# Mutating a minibinder against a Vigna RING-type E3 ubiquitin transferase

Target, a RING-type E3 ubiquitin transferase from Vigna: MFIFDDDEVGDTETHEIRRELSEIKVCIIDKAMTTLPPVKCFREDQMKESQSDCCICLEEFKNGDFIQPFGVCIHEFHSLCINYWVHSGNISCPLCRKKMPILL

Starting minibinder: NKYLSKEDQKLIFMIFFAIEQFEYYLKKYKEVKKKLKEDKNDEENKKIAKELKKQIYFAYRMAKRLARRILNQ

Folding the sequences together gives this model.
């Protein structure tokens, strides 16, 4: 076992710590995302709901967009937008704040 | 299956917050270490680096302790 000096202990050990924390974060996110309904592809000819845009990015849904239903509520978002929202540590709907169930 | 309680939801938020604190303190620590390469005898920055290092490990241990309560129980 090598003894690190002040700088090496900080740099090497913090890199390993960052990796471990990233794994924890990914594990939590993966569990949360498994509770959501399947992603759907937006089609204009199938629209019948009042929600026609993503409230996260404020852009309208366009044909071919991947739409993620939140599941515990009626709200939907661009798949990438809700993915970013959850990756930021938010497990509640951006609009109504209902929380996702996480299956353990 | 088991649904996430309000306490568990708060715990997840605290884990992500602790991880963000780790990244913040690590960034500050690296900035101070860079200054110390330019002036190795800067005692103020030596003291700041030492305090930042304590905060880095505290944030890491907190995130790990909290995560253990939800992922490994």
């Amino acid at each position: 076992m090598f003894i690190f000096d002040d700088d090496e202990v900080g740099d090497t050990e913090t890199h390993e710590i960052r990796r471990e924390l990233s794994e924890i974060k990914v594990c939590i996110i993966d569990k949360a995302m498994t509770t959501l309904p399947p992603v759907k592809c937006f089609r204009e000819d199938q629209m019948k709901e009042s929600q026609s845009d993503c409230c996260i990015c404020l852009e309208e849904f366009k044909n071919g967009d991947f739409i993620q239903p939140f599941g515990v509520c009626i709200h939907e978002f661009h798949s990438l937008c809700i993915n970013y929202w959850v990756h930021s540590g938010n497990i509640s709907c951006p609009l109504c704040r209902k929380k996702m169930p996480i299956l353990l | 299956n088991k649904y996430l309680s309000k306490e568990d939801q708060k715990l997840i938020f605290m884990i992500f917050f602790a991880i963000e604190q780790f990244e913040y303190y690590l960034k500050k620590y690296k900035e101070v270490k860079k200054k110390l390469k330019e002036d190795k005898n800067d005692e103020e920055n030596k003291k700041i680096a030492k305090e930042l290092k304590k905060q880095i490990y505290f944030a890491y241990r907190m995130a790990k302790r909290l995560a253990r309560r939800i992922l490994n129980q």

All structures and binding effects described here were predicted by computation, and none was measured.

## Isoleucine 12 to lysine

Changing the binder's isoleucine 12 to lysine lowered computed binding relative to the starting design, which remained the template. Ile12, in the first helix, had rested against target Ile28 and Ile102. The mutant could not be placed reliably on the target, probably because a charge suited this greasy patch poorly.

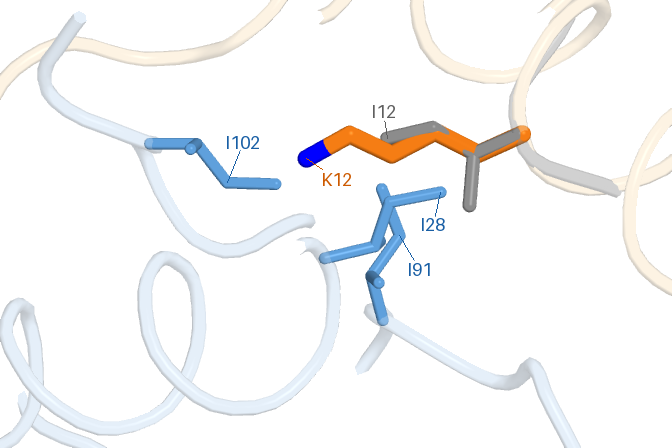
Isoleucine 12 to lysine, overlaid on the template's pose near target Ile28, Ile91 and Ile102, with the old side chain gray, the new one orange and target residues blue. The close-ups each come from a single predicted structure, whose polar contacts are dashed; a bond that most other predictions lack is treated as absent in the text.

## Tyrosine 60 to methionine

With tyrosine 60 changed to methionine, computed binding held steady and the template stayed. From the second helix, Tyr60 had covered target Ile17, Glu20 and Leu21 and hydrogen-bonded to Glu20. Methionine kept only the Ile17 contact, while binder Leu4 reached target Leu104. The ring and its hydroxyl appeared dispensable.

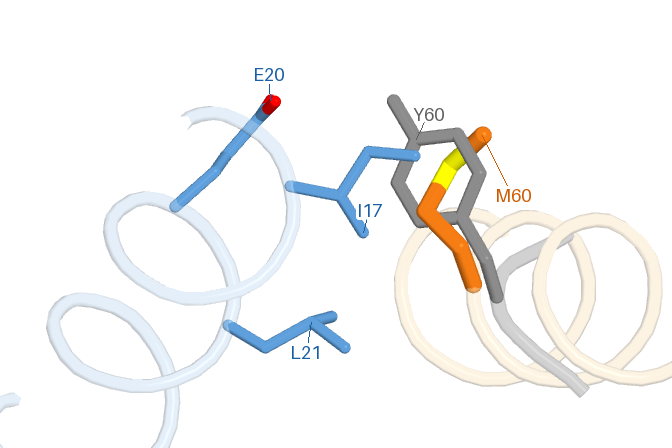
Tyrosine 60 to methionine, beside target Ile17, Glu20 and Leu21.

## Isoleucine 19 to valine, tyrosine 60 to serine, lysine 64 to leucine

Computed binding fell when isoleucine 19 became valine, tyrosine 60 serine and lysine 64 leucine. In the template, Ile19 lay against target Leu21 and Lys25, and both Tyr60 and Lys64 met target Glu20. Trimming neighboring contacts together may have cost too much, but no dependable pose emerged to show this.

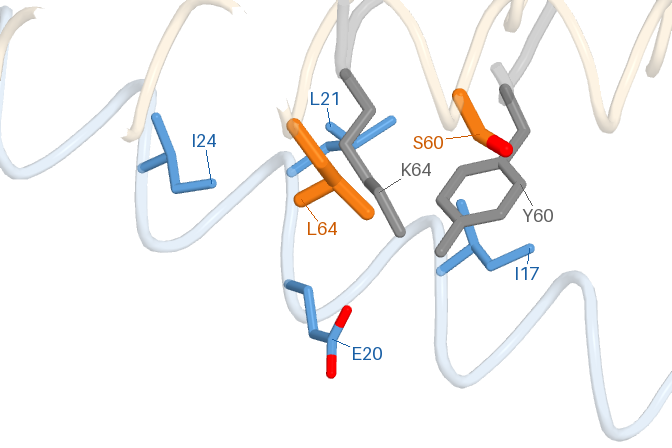
Tyrosine 60 to serine and lysine 64 to leucine, near target Ile17, Glu20, Leu21 and Ile24.

## Phenylalanine 22 to leucine, glutamate 23 to phenylalanine, lysine 53 to arginine

A design combining phenylalanine 22 to leucine, glutamate 23 to phenylalanine and lysine 53 to arginine also sent computed binding down. Phe22 had contacted target Ile17 and Leu21, Glu23 had formed a salt bridge with target Arg18, and Lys53 had only grazed the target. Losing that bridge was a plausible cause, though the mutant's placement was uncertain.

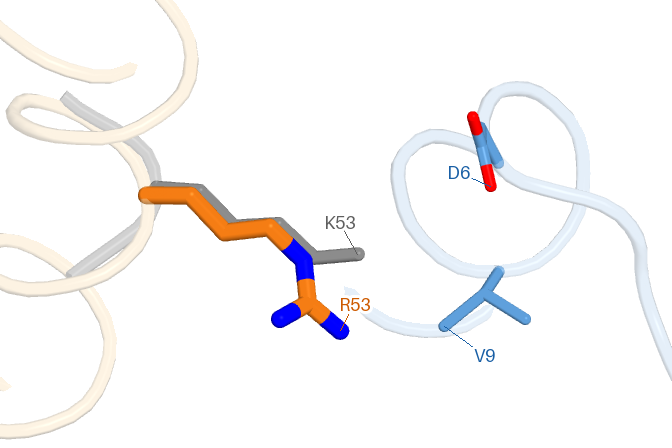
Lysine 53 to arginine, overlaid on the template's pose near target Asp6 and Val9.

## Leucine 4 to valine

Shortening leucine 4 to valine left computed binding about level. Either side chain, in the binder's opening loop, leaned on target Ile102, and binder Ile70 now touched target Leu104. A smaller hydrophobic residue apparently sufficed, but the mutation was not kept.

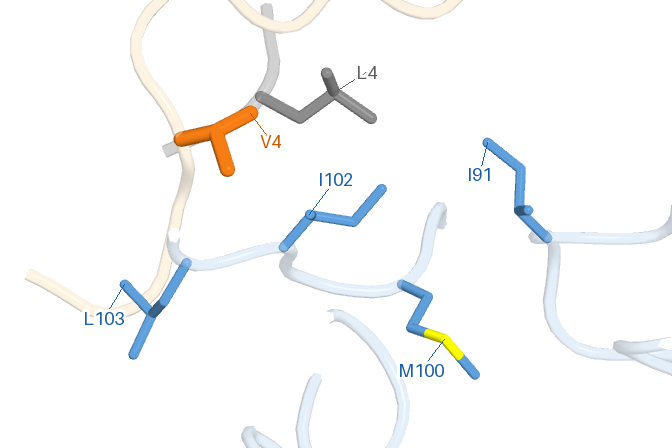
Leucine 4 to valine, among target Ile91, Met100, Ile102 and Leu103.

## Phenylalanine 22 to glutamate

Phenylalanine 22 to glutamate made little difference to computed binding and was not adopted. Glutamate still lay against target Ile17 and Leu21 and added a salt bridge to target Arg18. Elsewhere, binder Leu26 reached that arginine and binder Lys53 paired with target Glu13, against which binder Tyr57 no longer rested. New charge pairs may have offset the lost ring.

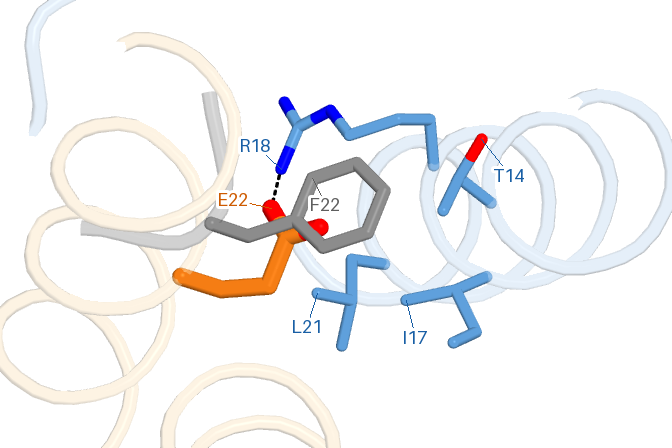
Phenylalanine 22 to glutamate, near target Thr14, Ile17, Arg18 and Leu21.

## Phenylalanine 22 to alanine, lysine 33 to tyrosine, lysine 64 to tyrosine

Mutating phenylalanine 22 to alanine and lysines 33 and 64 to tyrosine reduced computed binding. No trustworthy pose resulted. Unlike glutamate, alanine was probably too short to reach target Ile17 and Leu21. The design also removed positive charges near target Asp7 and Glu20, so the cause remained open.

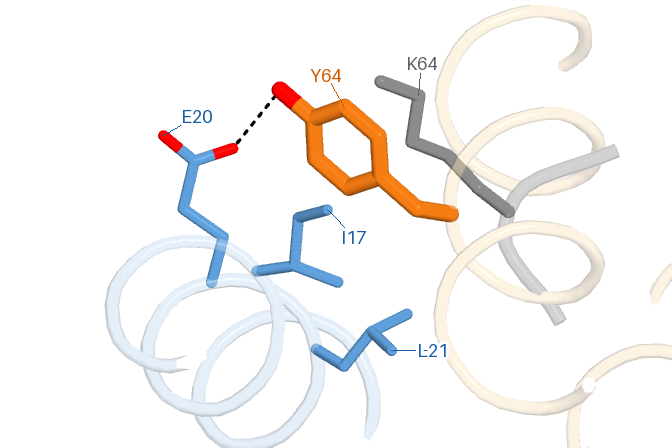
Lysine 64 to tyrosine, beside target Ile17, Glu20 and Leu21.

## Glutamine 9 to methionine

Computed binding hardly moved with glutamine 9 changed to methionine, and the template stood. Gln9, early in the first helix, had lain along target Lys99, whereas methionine merely brushed target Met100. Binder Leu4 and Ile70 gained contact with target Leu104, without evident benefit.

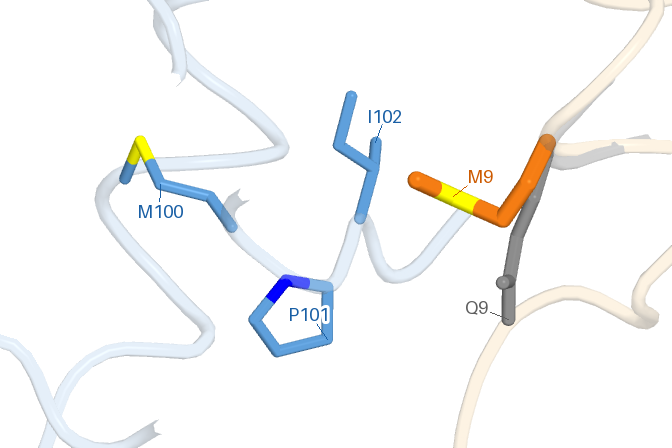
Glutamine 9 to methionine, with the old binder overlaid on the new pose near target Met100, Pro101 and Ile102.

## Isoleucine 15 to glutamine, leucine 26 to glutamine

Turning both isoleucine 15 and leucine 26 into glutamine drove computed binding sharply down. These first-helix residues had touched target Ile28 and Thr14, respectively. The mutant had no convincing pose, perhaps because polar amides were poor substitutes for nonpolar contacts at both sites at once.

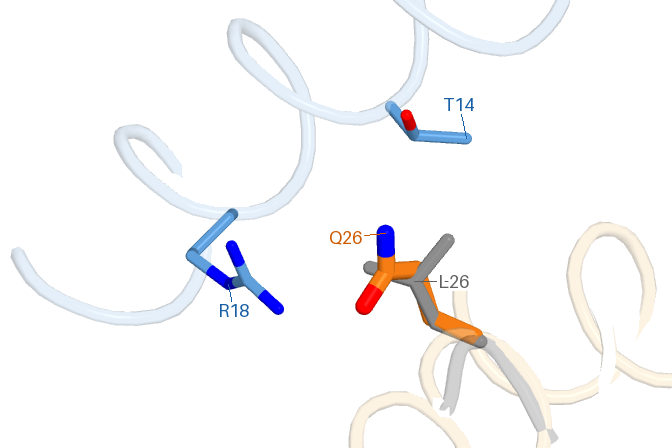
Leucine 26 to glutamine, overlaid on the template's pose near target Thr14 and Arg18.

## Glutamine 9 to methionine, leucine 26 to tyrosine, lysine 53 to histidine

Together, glutamine 9 to methionine, leucine 26 to tyrosine and lysine 53 to histidine left computed binding essentially unchanged. The pose shifted: Tyr26 spanned target Thr14 and Arg18, His53 hydrogen-bonded to target Glu13, and Met9 again only skimmed target Met100. The added contacts brought no predicted advantage, and the template was retained.

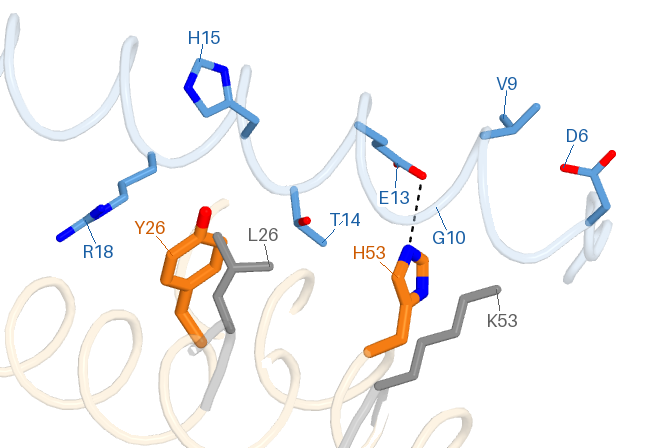
Leucine 26 to tyrosine and lysine 53 to histidine, near target Asp6, Val9, Glu13, Thr14 and Arg18.

## Glutamine 9 to proline, isoleucine 12 to lysine

Pairing glutamine 9 to proline with isoleucine 12 to lysine caused a large drop in computed binding. The complex could not be modelled with confidence. Lys12 had already been harmful alone, and proline may have compounded this by distorting the helix or giving up the contact with target Lys99.

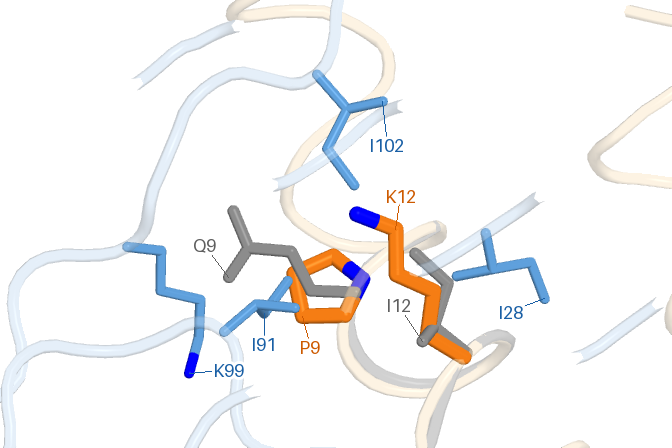
Glutamine 9 to proline and isoleucine 12 to lysine, overlaid on the template's pose near target Ile28, Ile91, Lys99 and Ile102.

## Lysine 30 to glutamate

Switching lysine 30 to glutamate had no clear effect on computed binding and was not retained. Lys30 had sat near the like charge of target Arg18, but glutamate formed no lasting contact in its place. Any repulsion had probably been minor.

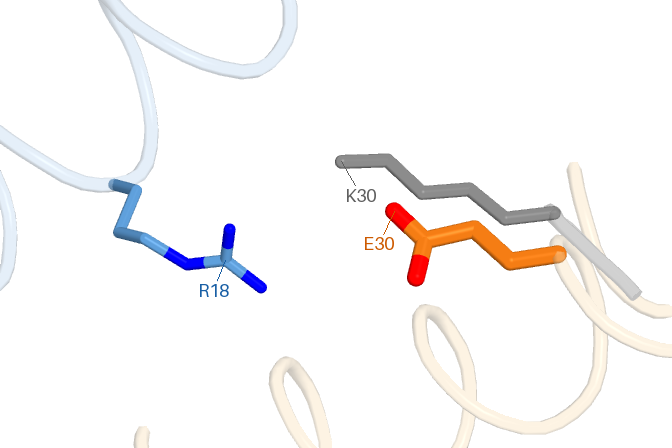
Lysine 30 to glutamate, near target Arg18.

## Phenylalanine 13 to glutamate, lysine 46 to arginine

Computed binding went up with phenylalanine 13 to glutamate and lysine 46 to arginine, and this design became the template. Phe13 had made no stable target contact, whereas the binder's new Glu13 lay along target Lys99 and formed a salt bridge with it. Binder Leu4 also reached target Leu104. Position 46 engaged the target in neither form, making glutamate the likelier contributor, although neither mutation was tested alone.

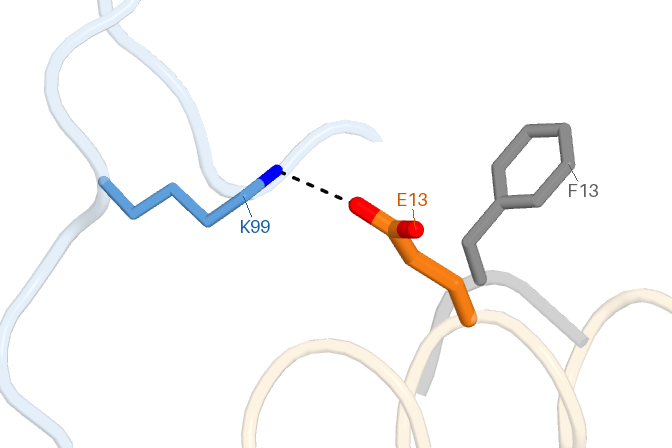
Phenylalanine 13 to glutamate, beside target Lys99.

## Tyrosine 3 to leucine

On the new template, tyrosine 3 to leucine kept computed binding roughly constant and was set aside. Leucine preserved this loop position's contact with target Pro101 and added target Leu103, suggesting that an aromatic ring was unnecessary.

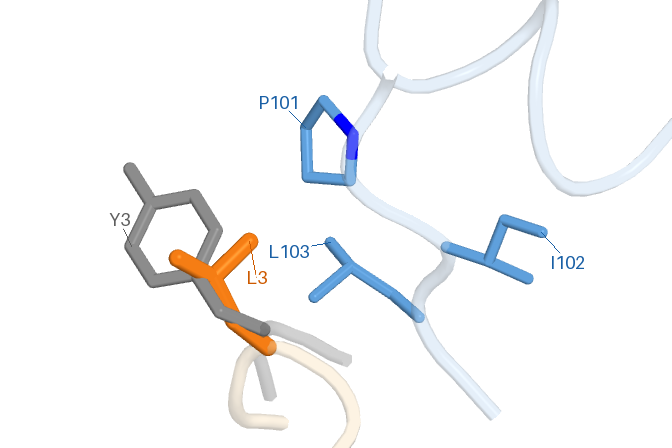
Tyrosine 3 to leucine, beside target Pro101, Ile102 and Leu103.

## Alanine 63 to glutamate, leucine 71 to arginine

Alanine 63 to glutamate with leucine 71 to arginine lowered computed binding steeply. Ala63 had sat at the edge of target Leu21, while Leu71, near the end of the second helix, had nestled against target Cys27, Ile28 and Lys31. No reliable pose remained. Either new charge could have been unwelcome on these largely nonpolar surfaces.

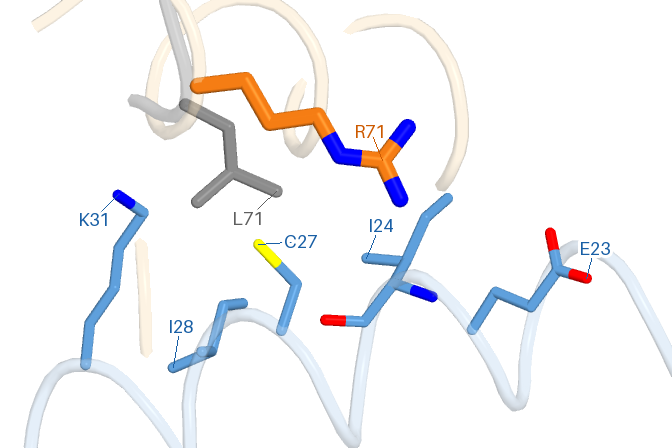
Leucine 71 to arginine, overlaid on the template's pose near target Ile24, Cys27, Ile28 and Lys31.

## Lysine 53 to arginine

Made alone, lysine 53 to arginine left computed binding much as it was, so the template stayed. Lys53 had touched target Val9 in this template, and arginine found no persistent partner. That contact seemed to matter little.

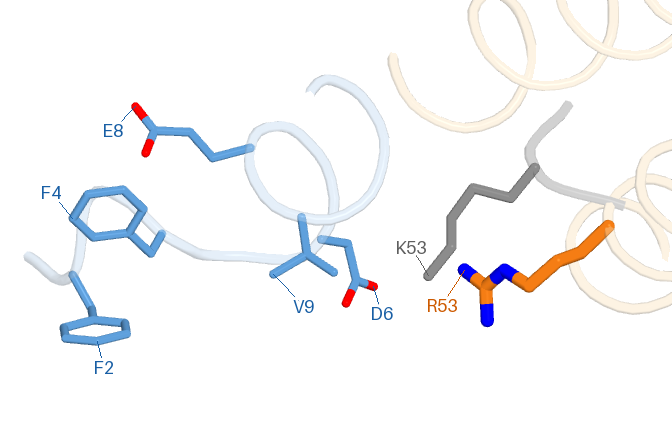
Lysine 53 to arginine, near target Phe2, Phe4, Asp6, Glu8 and Val9.

## Lysine 2 to arginine, tyrosine 60 to alanine, leucine 71 to phenylalanine

Combining lysine 2 to arginine, tyrosine 60 to alanine and leucine 71 to phenylalanine raised computed binding, and all were carried into the template. Lys2 had scarcely met the target, but Arg2 formed a backbone-to-backbone hydrogen bond with target Leu104. Phe71 kept leucine's partners and also reached Leu104. Ala60 gave up most of tyrosine's contacts, while binder Tyr57 now met target Ile17. A firmer hold on the target's tail may have helped, but individual contributions could not be separated.

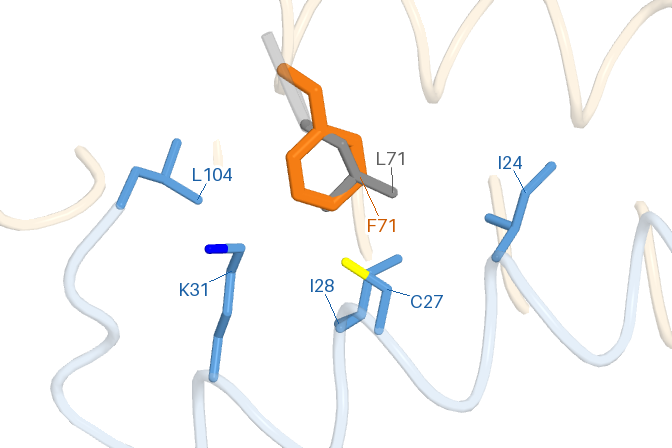
Leucine 71 to phenylalanine, among target Ile24, Cys27, Ile28, Lys31 and Leu104.

## Phenylalanine 16 to tyrosine, isoleucine 56 to threonine

Computed binding declined after phenylalanine 16 became tyrosine and isoleucine 56 became threonine. Tyr16 retained target Lys25 and Gly89 but lost Ile28, and Thr56 lost a marginal contact with target Thr14. Binder Glu23 also stopped resting against target Arg18. The added hydroxyl may have displaced the ring, though the threonine could have contributed.

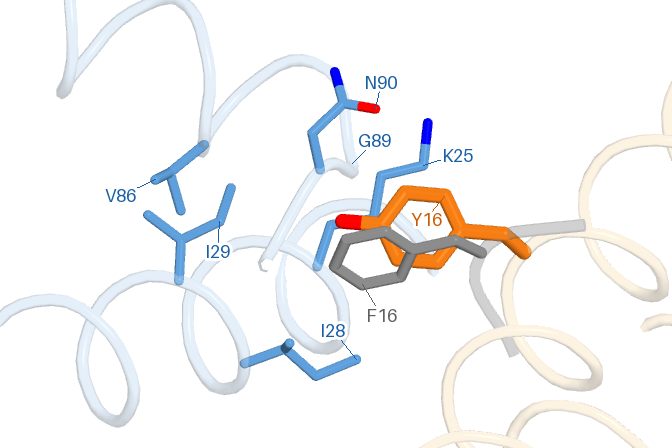
Phenylalanine 16 to tyrosine, near target Lys25, Ile28, Ile29 and Gly89.

## Glutamine 9 to leucine

Glutamine 9 to leucine sent computed binding up by a large margin, and the mutation was kept. Where glutamine had contacted only target Lys99, leucine also reached Ile91 and Ile102. Binder Glu13 gained contact with target Ile91 but lost its salt bridge, and binder Phe71 left target Lys31. Because methionine had not helped on the earlier template, leucine's branched shape, or the intervening mutations, probably mattered alongside hydrophobicity.

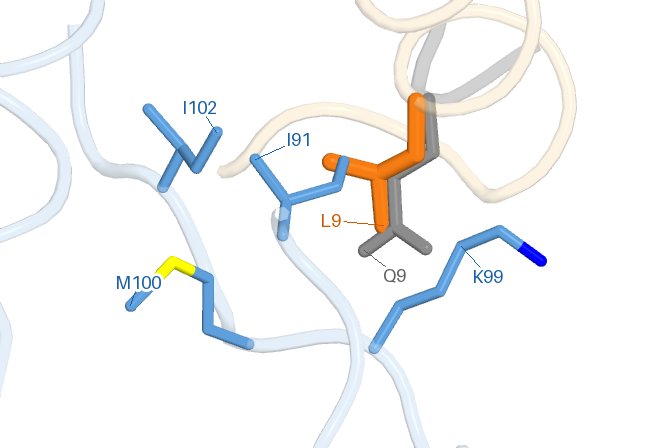
Glutamine 9 to leucine, among target Ile91, Lys99, Met100 and Ile102.

## The final design

The last design was the best overall, with computed binding far above the start and a confidently predicted interface. It carried Arg2, Leu9, Glu13, Arg46, Ala60 and Phe71.

Final sequence: NRYLSKEDLKLIEMIFFAIEQFEYYLKKYKEVKKKLKEDKNDEENRKIAKELKKQIYFAARMAKRLARRIFNQ

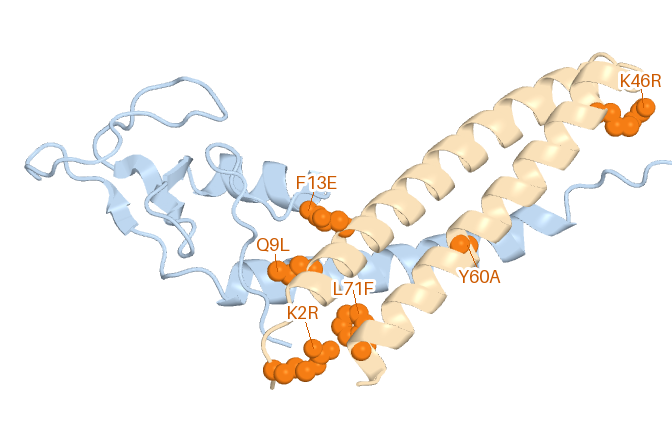
The final complex, with the target pale blue, the binder pale orange and side chains differing from the start shown as orange spheres.

## What this target wanted from a binder

The predictions favored a hydrophobic core against target Ile28, Ile91 and Ile102. The clearest single gain came from leucine at binder position 9. Binder Ile12, Ile15, Phe16 and Phe71 surrounded target Ile28, and the binder's opening loop followed the target's tail with nonpolar contacts and backbone hydrogen bonds.

Along the target's helix, the favored design set Ile19 and Phe22 against target Leu21, with Glu23 and Lys64 pairing with target Arg18 and Glu20. Glutamate at binder position 13 suited the region by target Lys99, even without a lasting salt bridge. Positions 3, 4, 22, 30, 53 and 60 tolerated some substitution, and position 60 did not need a large side chain.

The predictions argued most directly against lysine at position 12. With less certainty, since these came only in combinations, they disfavored proline at 9, polar replacements at 15 and 16, glutamine at 26, loss of the acid at 23, and charges at 63 and 71.